Researcher: The target is a TerB family tellurite resistance protein from Arcobacteraceae, possibly just one domain of it: MYLNYLEENEKKAFLKLAHMIANSDDEFCDNERIIINSYCNEMGIRDIEFDKNELIDIVAYQFKTDQSRRIVIFELMNIINANGEFKDNERAIIDVLLKEFNIEEKFLNDVKQWSDSMSHLVEQGYKLVISFGTDNDIK

The starting binder is a nanobody, numbered sequentially along its chain: QVQLQESGGGLVQPGGSLRLSCAASGSDISRELMGWYRQAPGKQREPVAISKPRGGTGYAEPVKGRFTISRDNAQNKVYLQMNSLKPEDTAVYYCWLLEDDDFKDSWGQGTQVTVSS

Computed backbone of the complex, before any changes:
């Protein structure tokens, strides 16, 4: 959504964080792969191999502005929501980032609410196209 | 041009200790991210520890609690204290600097650490 505001070094660093989130629970699901591919397309960069030895502090250090830091948290929540729940290993990574970025928990909660609302709107779109789920459609 | 010179490597028995030193020139390390990487035979180079310019440190999981990074900005040096060494710590250790302004990195030539009985 907002990844084109990142600097070029930040785009590559973001992709590393996305892979850390996706690999945090030993299962890299198809929804996560789709989301990571969409990130690569948006940023205009090729995907990377996950490096399990990457140190999150080095990656997080590359985000210097409040704007870039908030974009990172915002966009990572899309991967997290792909599984339908916020797992402990994923939460641990986000907590490190919130601390490193000096971002309050309230922002994370606002992003989660935004993501849930977007999922609801997508579901409403399916009802308009595939199933006539409104009273007007019955008539 | 940034130059990094490591020292303090060597052969040590398991459970032993070594202290690595890195002298920097051509940059004021007080503003830079400093760290140590290592590369074991047949493996990719991996980060070990970092020291942030405003304070704060980060460690790779295998070395947490055993290794301590520190810096002396006045002498333009960074150190890695390695305690409770294991055979798995055998590697070439590289001093590393990441410039804050342009994210260019600089590397030392490396110092060999061998942990063996």
């Amino acid at each position: 959504m907002y990844l084109n505001y990142l600097e070029e070094n930040e785009k590559k660093a973001f992709l590393k964080l996305a892979h850390m989130i996706a690999n945090s629970d030993d299962e890299f699901c198809d929804n996560e792969r789709i989301i990571i591919n969409s990130y690569c397309n948006e940023m205009g960069i090729r995907d990377i191999e996950f490096d399990k030895n990457e140190l999150i502090d080095i990656v997080a250090y590359q985000f210097k502005t409040d704007q870039s830091r908030r974009i990172v948290i915002f966009e990572l929540m899309n991967i997290i929501n792909a599984n339908g729940e916020f797992k402990d290993n994923e939460r641990a990574i986000i907590d490190v980032l919130l601390k490193e970025f000096n971002i309050e928990e309230k922002f994370l909660n606002d992003v989660k609410q935004w993501s849930d609302s977007m999922s609801h709107l997508v579901e409403q779109g399916y009802k308009l196209v595939i199933s006539f789920g409104t009273d007007n459609d019955i008539k | 041009q940034v130059q990094l010179q490591e020292s303090g490597g060597g052969l040590v028995q398991p459970g032993g200790s070594l202290r690595l030193s890195c002298a920097a020139s051509g940059s004021d390390i007080s503003r830079e991210l400093m760290g140590w990487y290592r590369q074991a035979p047949g493996k990719q180079r991996e980060p070990v520890a970092i020291s942030k310019p405003r304070g704060g440190t980060g460690y790779a999981e295998p070395v947490k609690g055993r290794f301590t990074i520190s810096r002396d900005n006045a002498q333009n040096k960074v150190y890695l204290q390695m305690n409770s060494l294991k055979p798995e710590d055998t590697a070439v250790y590289y001093c590393w600097l990441l410039e804050d302004d342009d994210f260019k990195d600089s590397w030392g030539q490396g110092t060999q650490v061998t942990v063996s009985s």

Where do they meet?

Modeller: The site takes in the target's N9, D57, I58, Y61 and E100 in helices, and N53, E54, L55, Q62 and K64 in loops. The nanobody covers it with its CDR loops and part of its framework. Nothing here comes from an assay: the structures and all effects on binding are computed. Each swap is made in the nanobody and judged against the parent sequence, meaning the best design so far.

Researcher: Describe the change in predicted affinity from L33W.

Modeller: Predicted affinity falls sharply. In CDR1, L33 rests against the target's Y61, but with tryptophan there the complex has no reliable predicted arrangement. The large indole ring may not fit where leucine does, though there are no dependable contacts to confirm that.

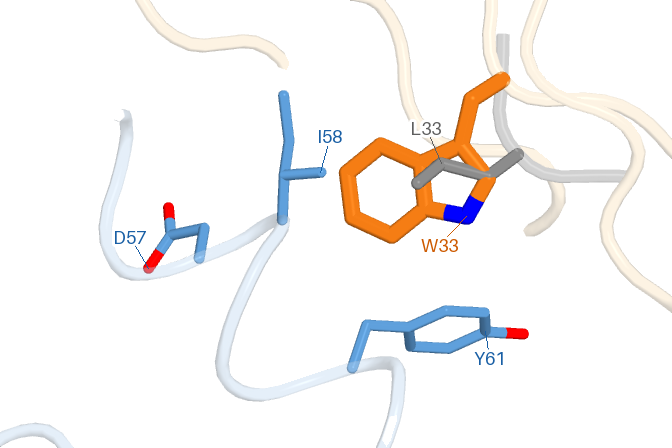
Close-up of L33W near the target's D57, I58 and Y61, with the old side chain in gray, the new one in orange and target residues in blue. Each close-up shows one of several predicted models, with close polar atoms joined by dashes; the discussion ignores those that don't recur across predictions.

Researcher: What is the predicted effect of Y59W on binding?

Modeller: Neutral. This CDR2 position only grazes the target's L55, whether it holds tyrosine or tryptophan. A larger ring at the margin of the interface seems to add nothing useful, so Y59 stays.

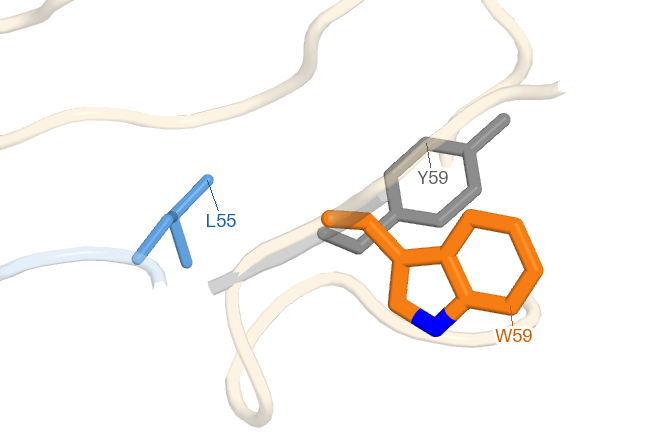
Close-up of Y59W with the target's L55.

Researcher: Suppose I claim that R31K would impair recognition of the target. True?

Modeller: Not true; predicted recognition stays steady. R31 in CDR1 makes only glancing contact with the target's Y61, and lysine does the same while keeping the positive charge. The swap is not adopted.

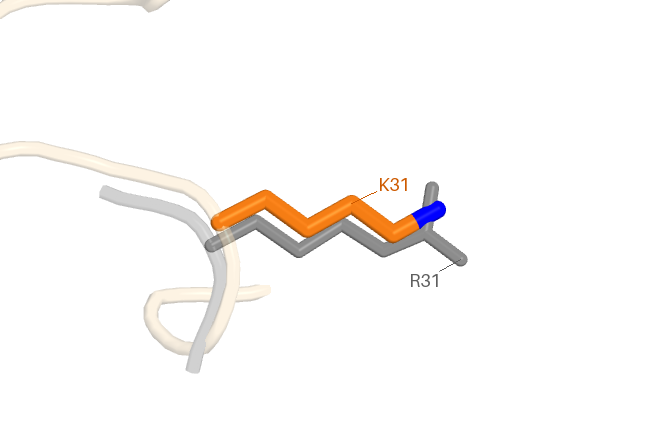
Close-up of R31K, with no target residue near enough to be drawn.

Researcher: What is the expected binding outcome of P53I?

Modeller: Probably greatly diminished binding. The nanobody's P53, in CDR2, lies against the target's Y61, and the isoleucine variant yields no trustworthy binding geometry. Proline restricts the backbone and offers a compact ring that sits well against aromatic side chains. Either property could be what is missing.

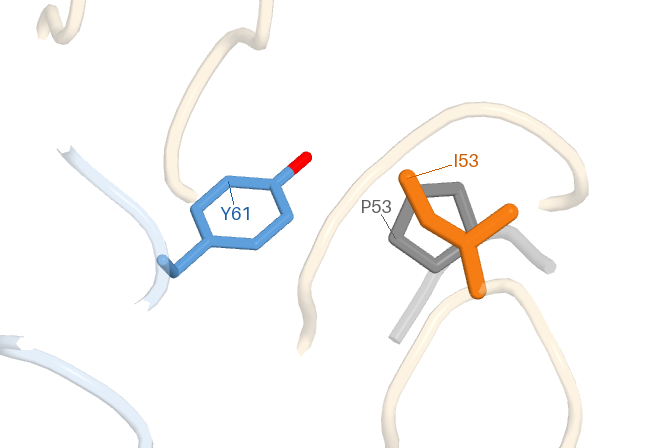
Close-up of P53I with the target's Y61.

Researcher: Does the G58A variant hold onto the target as well as before?

Modeller: Yes, and the prediction is that it holds even better. The CDR2 glycine merely brushes the target's L55 and D57, whereas alanine makes real contact with D57. Its methyl group plausibly fills a small gap, and it may also steady the backbone. G58A joins the parent sequence.

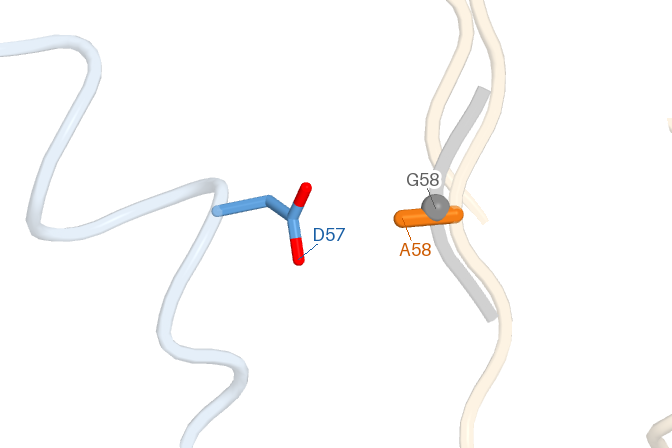
Close-up of G58A with the target's D57.

Researcher: Does M34I leave the target bound more firmly than the parent sequence does?

Modeller: No, about as firmly in the prediction. Neither methionine nor isoleucine at this CDR1 position keeps a lasting contact with the target. The neighbouring L33 now reaches the target's I58, but that brings no clear benefit, and M34 stays.

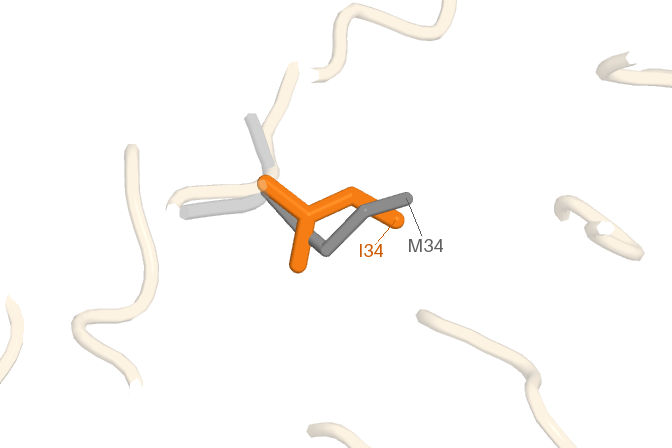
Close-up of M34I, with no target residue close enough to show.

Researcher: How does predicted affinity change with D100Y?

Modeller: It falls. The nanobody's D100, in CDR3, forms a hydrogen bond with the target's Y61 and a salt bridge with its K64. Tyrosine lies against both residues but makes neither bond. Simple contact appears to be a poor substitute for a carboxylate that both accepts a hydrogen bond and pairs with the lysine's charge.

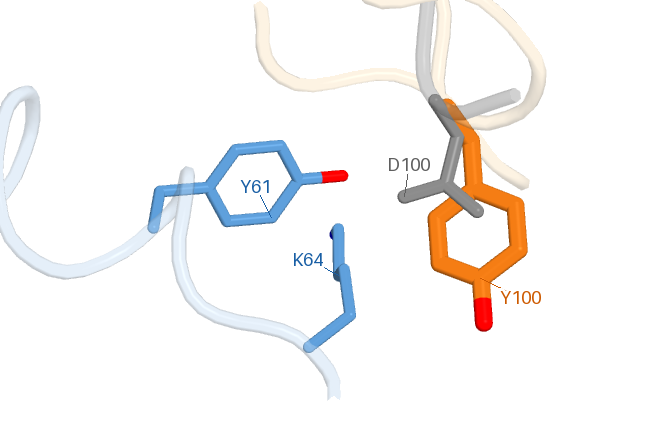
Close-up of D100Y with the target's Y61 and K64.

Researcher: And F103N: what is its predicted effect?

Modeller: Positive. In CDR3, F103 leans on the target's N9, Q62 and K64, all polar residues to which a phenyl ring can offer no ordinary hydrogen bond. Asparagine keeps contact with N9 and Q62, and hydrogen-bonds to K64 and the backbone of Q62. The rest of the loop engages too: the nanobody's D100 gains a backbone hydrogen bond to the target's K64, and its D102 gains one to the target's N9. The small amide seems to suit this patch and help seat the loop. The parent sequence now carries G58A and F103N.

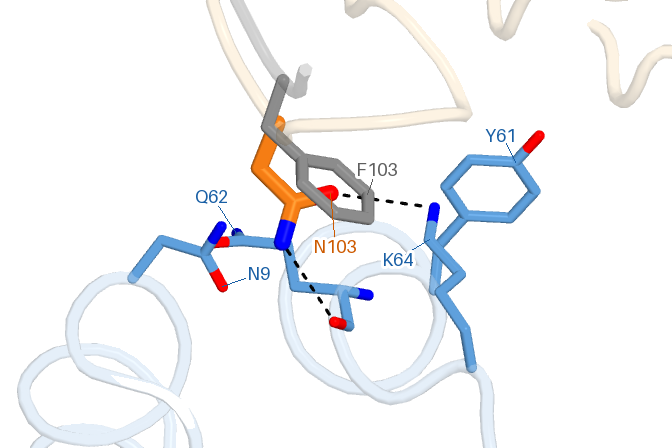
Close-up of F103N with the target's N9, Y61, Q62 and K64.

Researcher: On this new parent sequence, M34I would impair recognition. True?

Modeller: Not true; recognition is again predicted to stay steady. Position 34 has no persistent target contact with either side chain, and L33 once more picks up the target's I58. An added contact need not mean a better design, and the swap is left out.

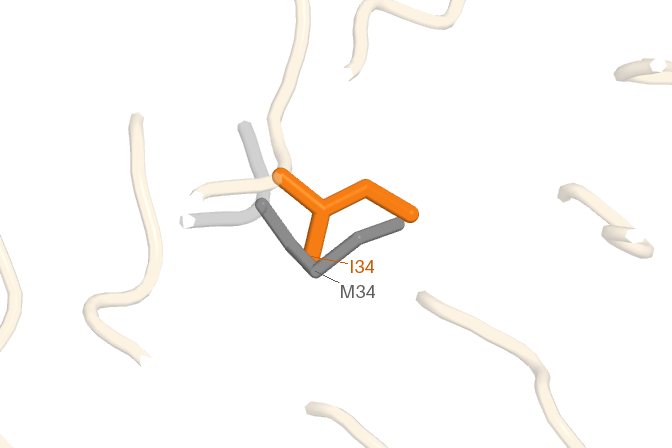
Close-up of M34I, with no target residue within drawing range.

Researcher: What binding outcome is expected from N103Y?

Modeller: Probably diminished binding. Tyrosine touches the target's N9, Q62 and K64, much as the original phenylalanine does, but loses asparagine's hydrogen bonds to K64 and the Q62 backbone. The backbone bond from the nanobody's D102 to the target's N9 goes too. Tyrosine's hydroxyl, at the far end of a ring, is presumably misplaced for the amide's job.

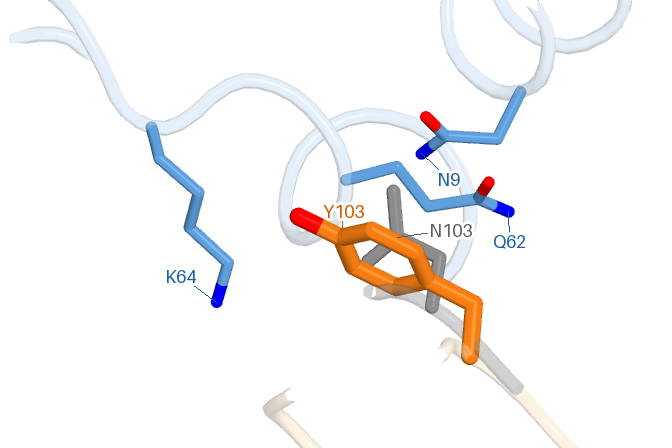
Close-up of N103Y with the target's N9, Q62 and K64.

Researcher: With L98W, does the nanobody still hold on as well?

Modeller: No, it is predicted to hold on less well. L98 in CDR3 nestles against the target's Y61 and Q62, while tryptophan keeps only Y61. Nearby, the nanobody's D100 loses its hydrogen bond to Y61 and its backbone bond to the target's K64, and D102 loses its backbone bond to the target's N9. I infer that the extra bulk nudges the loop out of position.

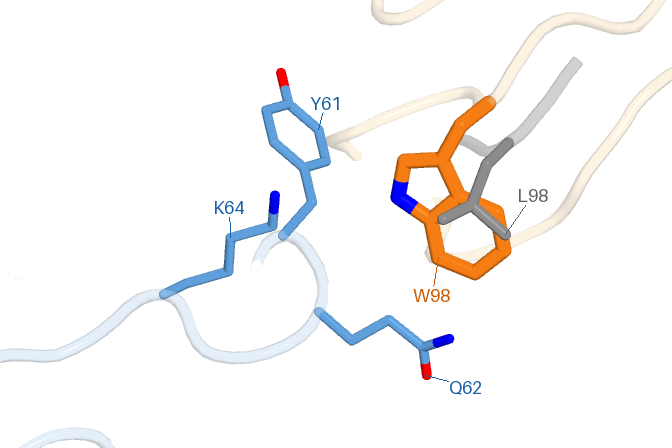
Close-up of L98W with the target's Y61, Q62 and K64.

Researcher: Is the target bound more firmly with D100M than with the parent sequence?

Modeller: No, far less firmly, according to the prediction. Methionine touches the target's Y61 and retains the backbone hydrogen bond to K64, but the salt bridge to K64 and the hydrogen bond to Y61 are gone. The nanobody's P53 also loses contact with Y61, and its D102 no longer bonds to the target's N9. Together with D100Y, this points to the carboxylate as the important feature. The wider disturbance may explain the larger drop here.

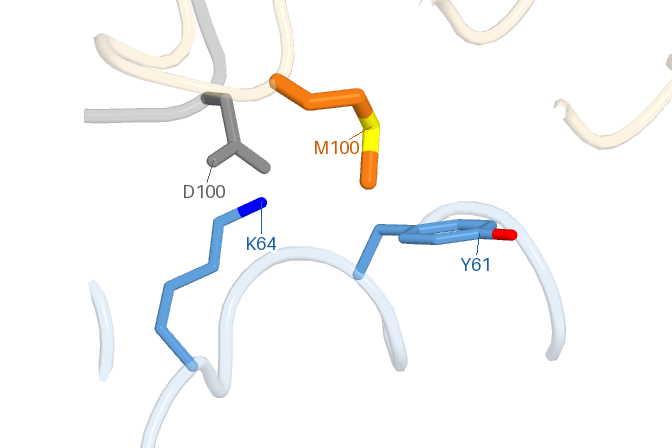
Close-up of D100M with the target's Y61 and K64.

Researcher: Describe what R31Y does to predicted affinity.

Modeller: It holds steady. Tyrosine, like arginine, only skims the target's Y61. Since both lysine and an uncharged aromatic are tolerated, position 31 seems to contribute little. R31 remains.

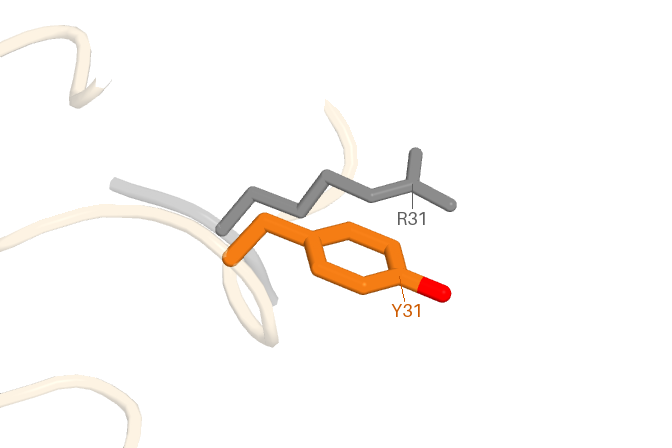
Close-up of R31Y, with no target residue near enough to appear.

Researcher: A verdict on the predicted effect of I50T?

Modeller: Neutral. I50 in CDR2 sits against the target's D57 and I58. The smaller threonine keeps only I58, and the nanobody's K52 loses its salt bridge to D57. The contacts don't explain why these losses cost so little, although threonine does share isoleucine's branching next to the backbone. The parent sequence keeps I50.

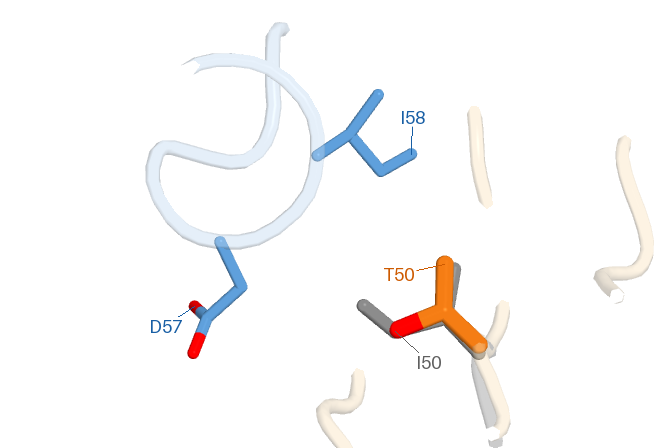
Close-up of I50T with the target's D57 and I58.

Researcher: True or not: N103T would impair recognition.

Modeller: True, predicted recognition is impaired. Where asparagine bonds to the target's Q62 backbone and K64, threonine keeps no stable contact at all. The backbone bonds from the nanobody's D100 to K64 and from its D102 to the target's N9 also disappear. Being small and polar is apparently not enough. With the aromatic variants, this suggests the position needs the reach and geometry of asparagine's amide.

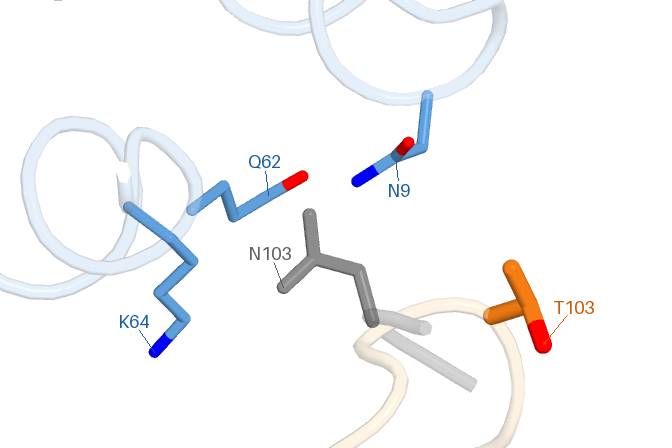
Close-up of N103T with the target's N9, Q62 and K64.

Researcher: What should I expect for binding from P53L?

Modeller: Probably much weaker binding. Leucine hardly reaches the target's Y61, which proline meets closely, and over in CDR3 the backbone bond from D102 to the target's N9 is lost. Isoleucine also fares badly here, so proline's shape or backbone constraint likely matters more than hydrophobicity alone.

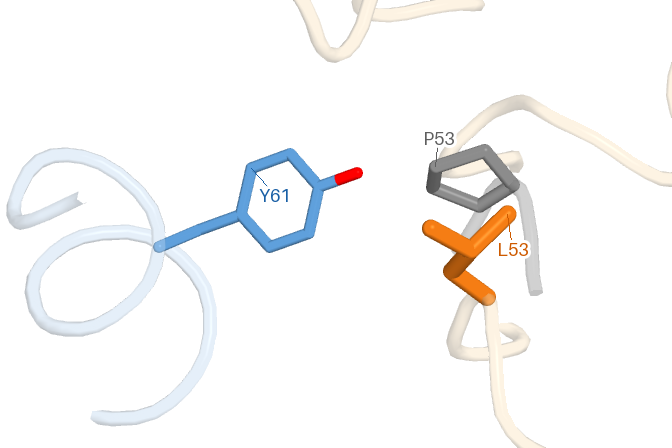
Close-up of P53L with the target's Y61.

Researcher: Does the I50L variant keep as good a hold on the target?

Modeller: No, its predicted hold is weaker. Leucine keeps isoleucine's contacts with the target's D57 and I58 and adds L55, yet the nanobody's N103 loses its hydrogen bond to the target's K64. Since threonine is tolerated, moving the branch farther from the backbone may shift how the nanobody sits, though that is only an inference. I50 stays.

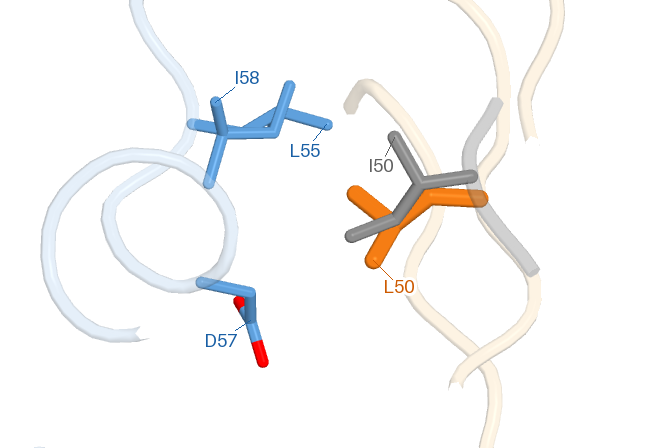
Close-up of I50L with the target's L55, D57 and I58.

Researcher: Which design comes out best overall?

Modeller: The one carrying G58A and F103N. It is predicted to bind far better than the start, and its modelled interface is confident: QVQLQESGGGLVQPGGSLRLSCAASGSDISRELMGWYRQAPGKQREPVAISKPRGGTAYAEPVKGRFTISRDNAQNKVYLQMNSLKPEDTAVYYCWLLEDDDNKDSWGQGTQVTVSS

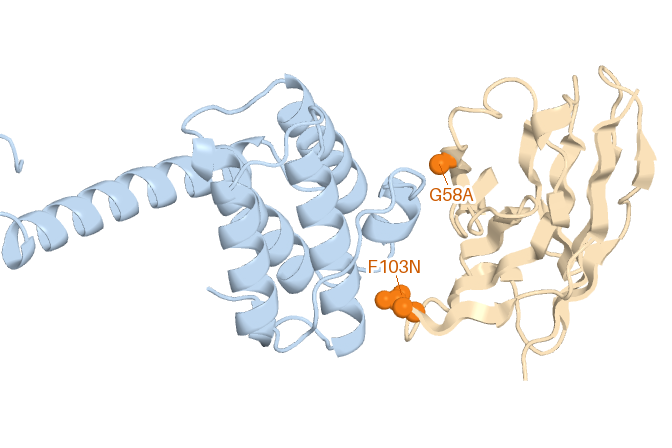
The whole final complex, with the target in pale blue, the binder in pale orange and the side chains that differ from the start as orange spheres.

Researcher: So what does this target want from a binder?

Modeller: The predictions favor a close nonpolar fit around the target's I58 and Y61, with well-placed polar groups on either side. The nanobody's Y37, P47, I50 and W96 cover I58, though of these only position 50 is varied. Its L33, P53 and L98 surround Y61, favoring leucine at 33 and 98 and proline at 53.

On one side, the nanobody's K52 pairs with the target's D57 and E100, and alanine at binder position 58 beats glycine against D57. On the other, the target's N9, Y61, Q62 and K64 favor a hydrogen-bonding CDR3, with aspartate at 100, asparagine at 103 and the backbone of D102 within reach.

The swaps to avoid in the binder are tryptophan at 33 or 98, branched aliphatics at 53, loss of the carboxylate at 100, aromatics or threonine at 103, and leucine at 50. Those tried at 31, 34 and 59 make little predicted difference.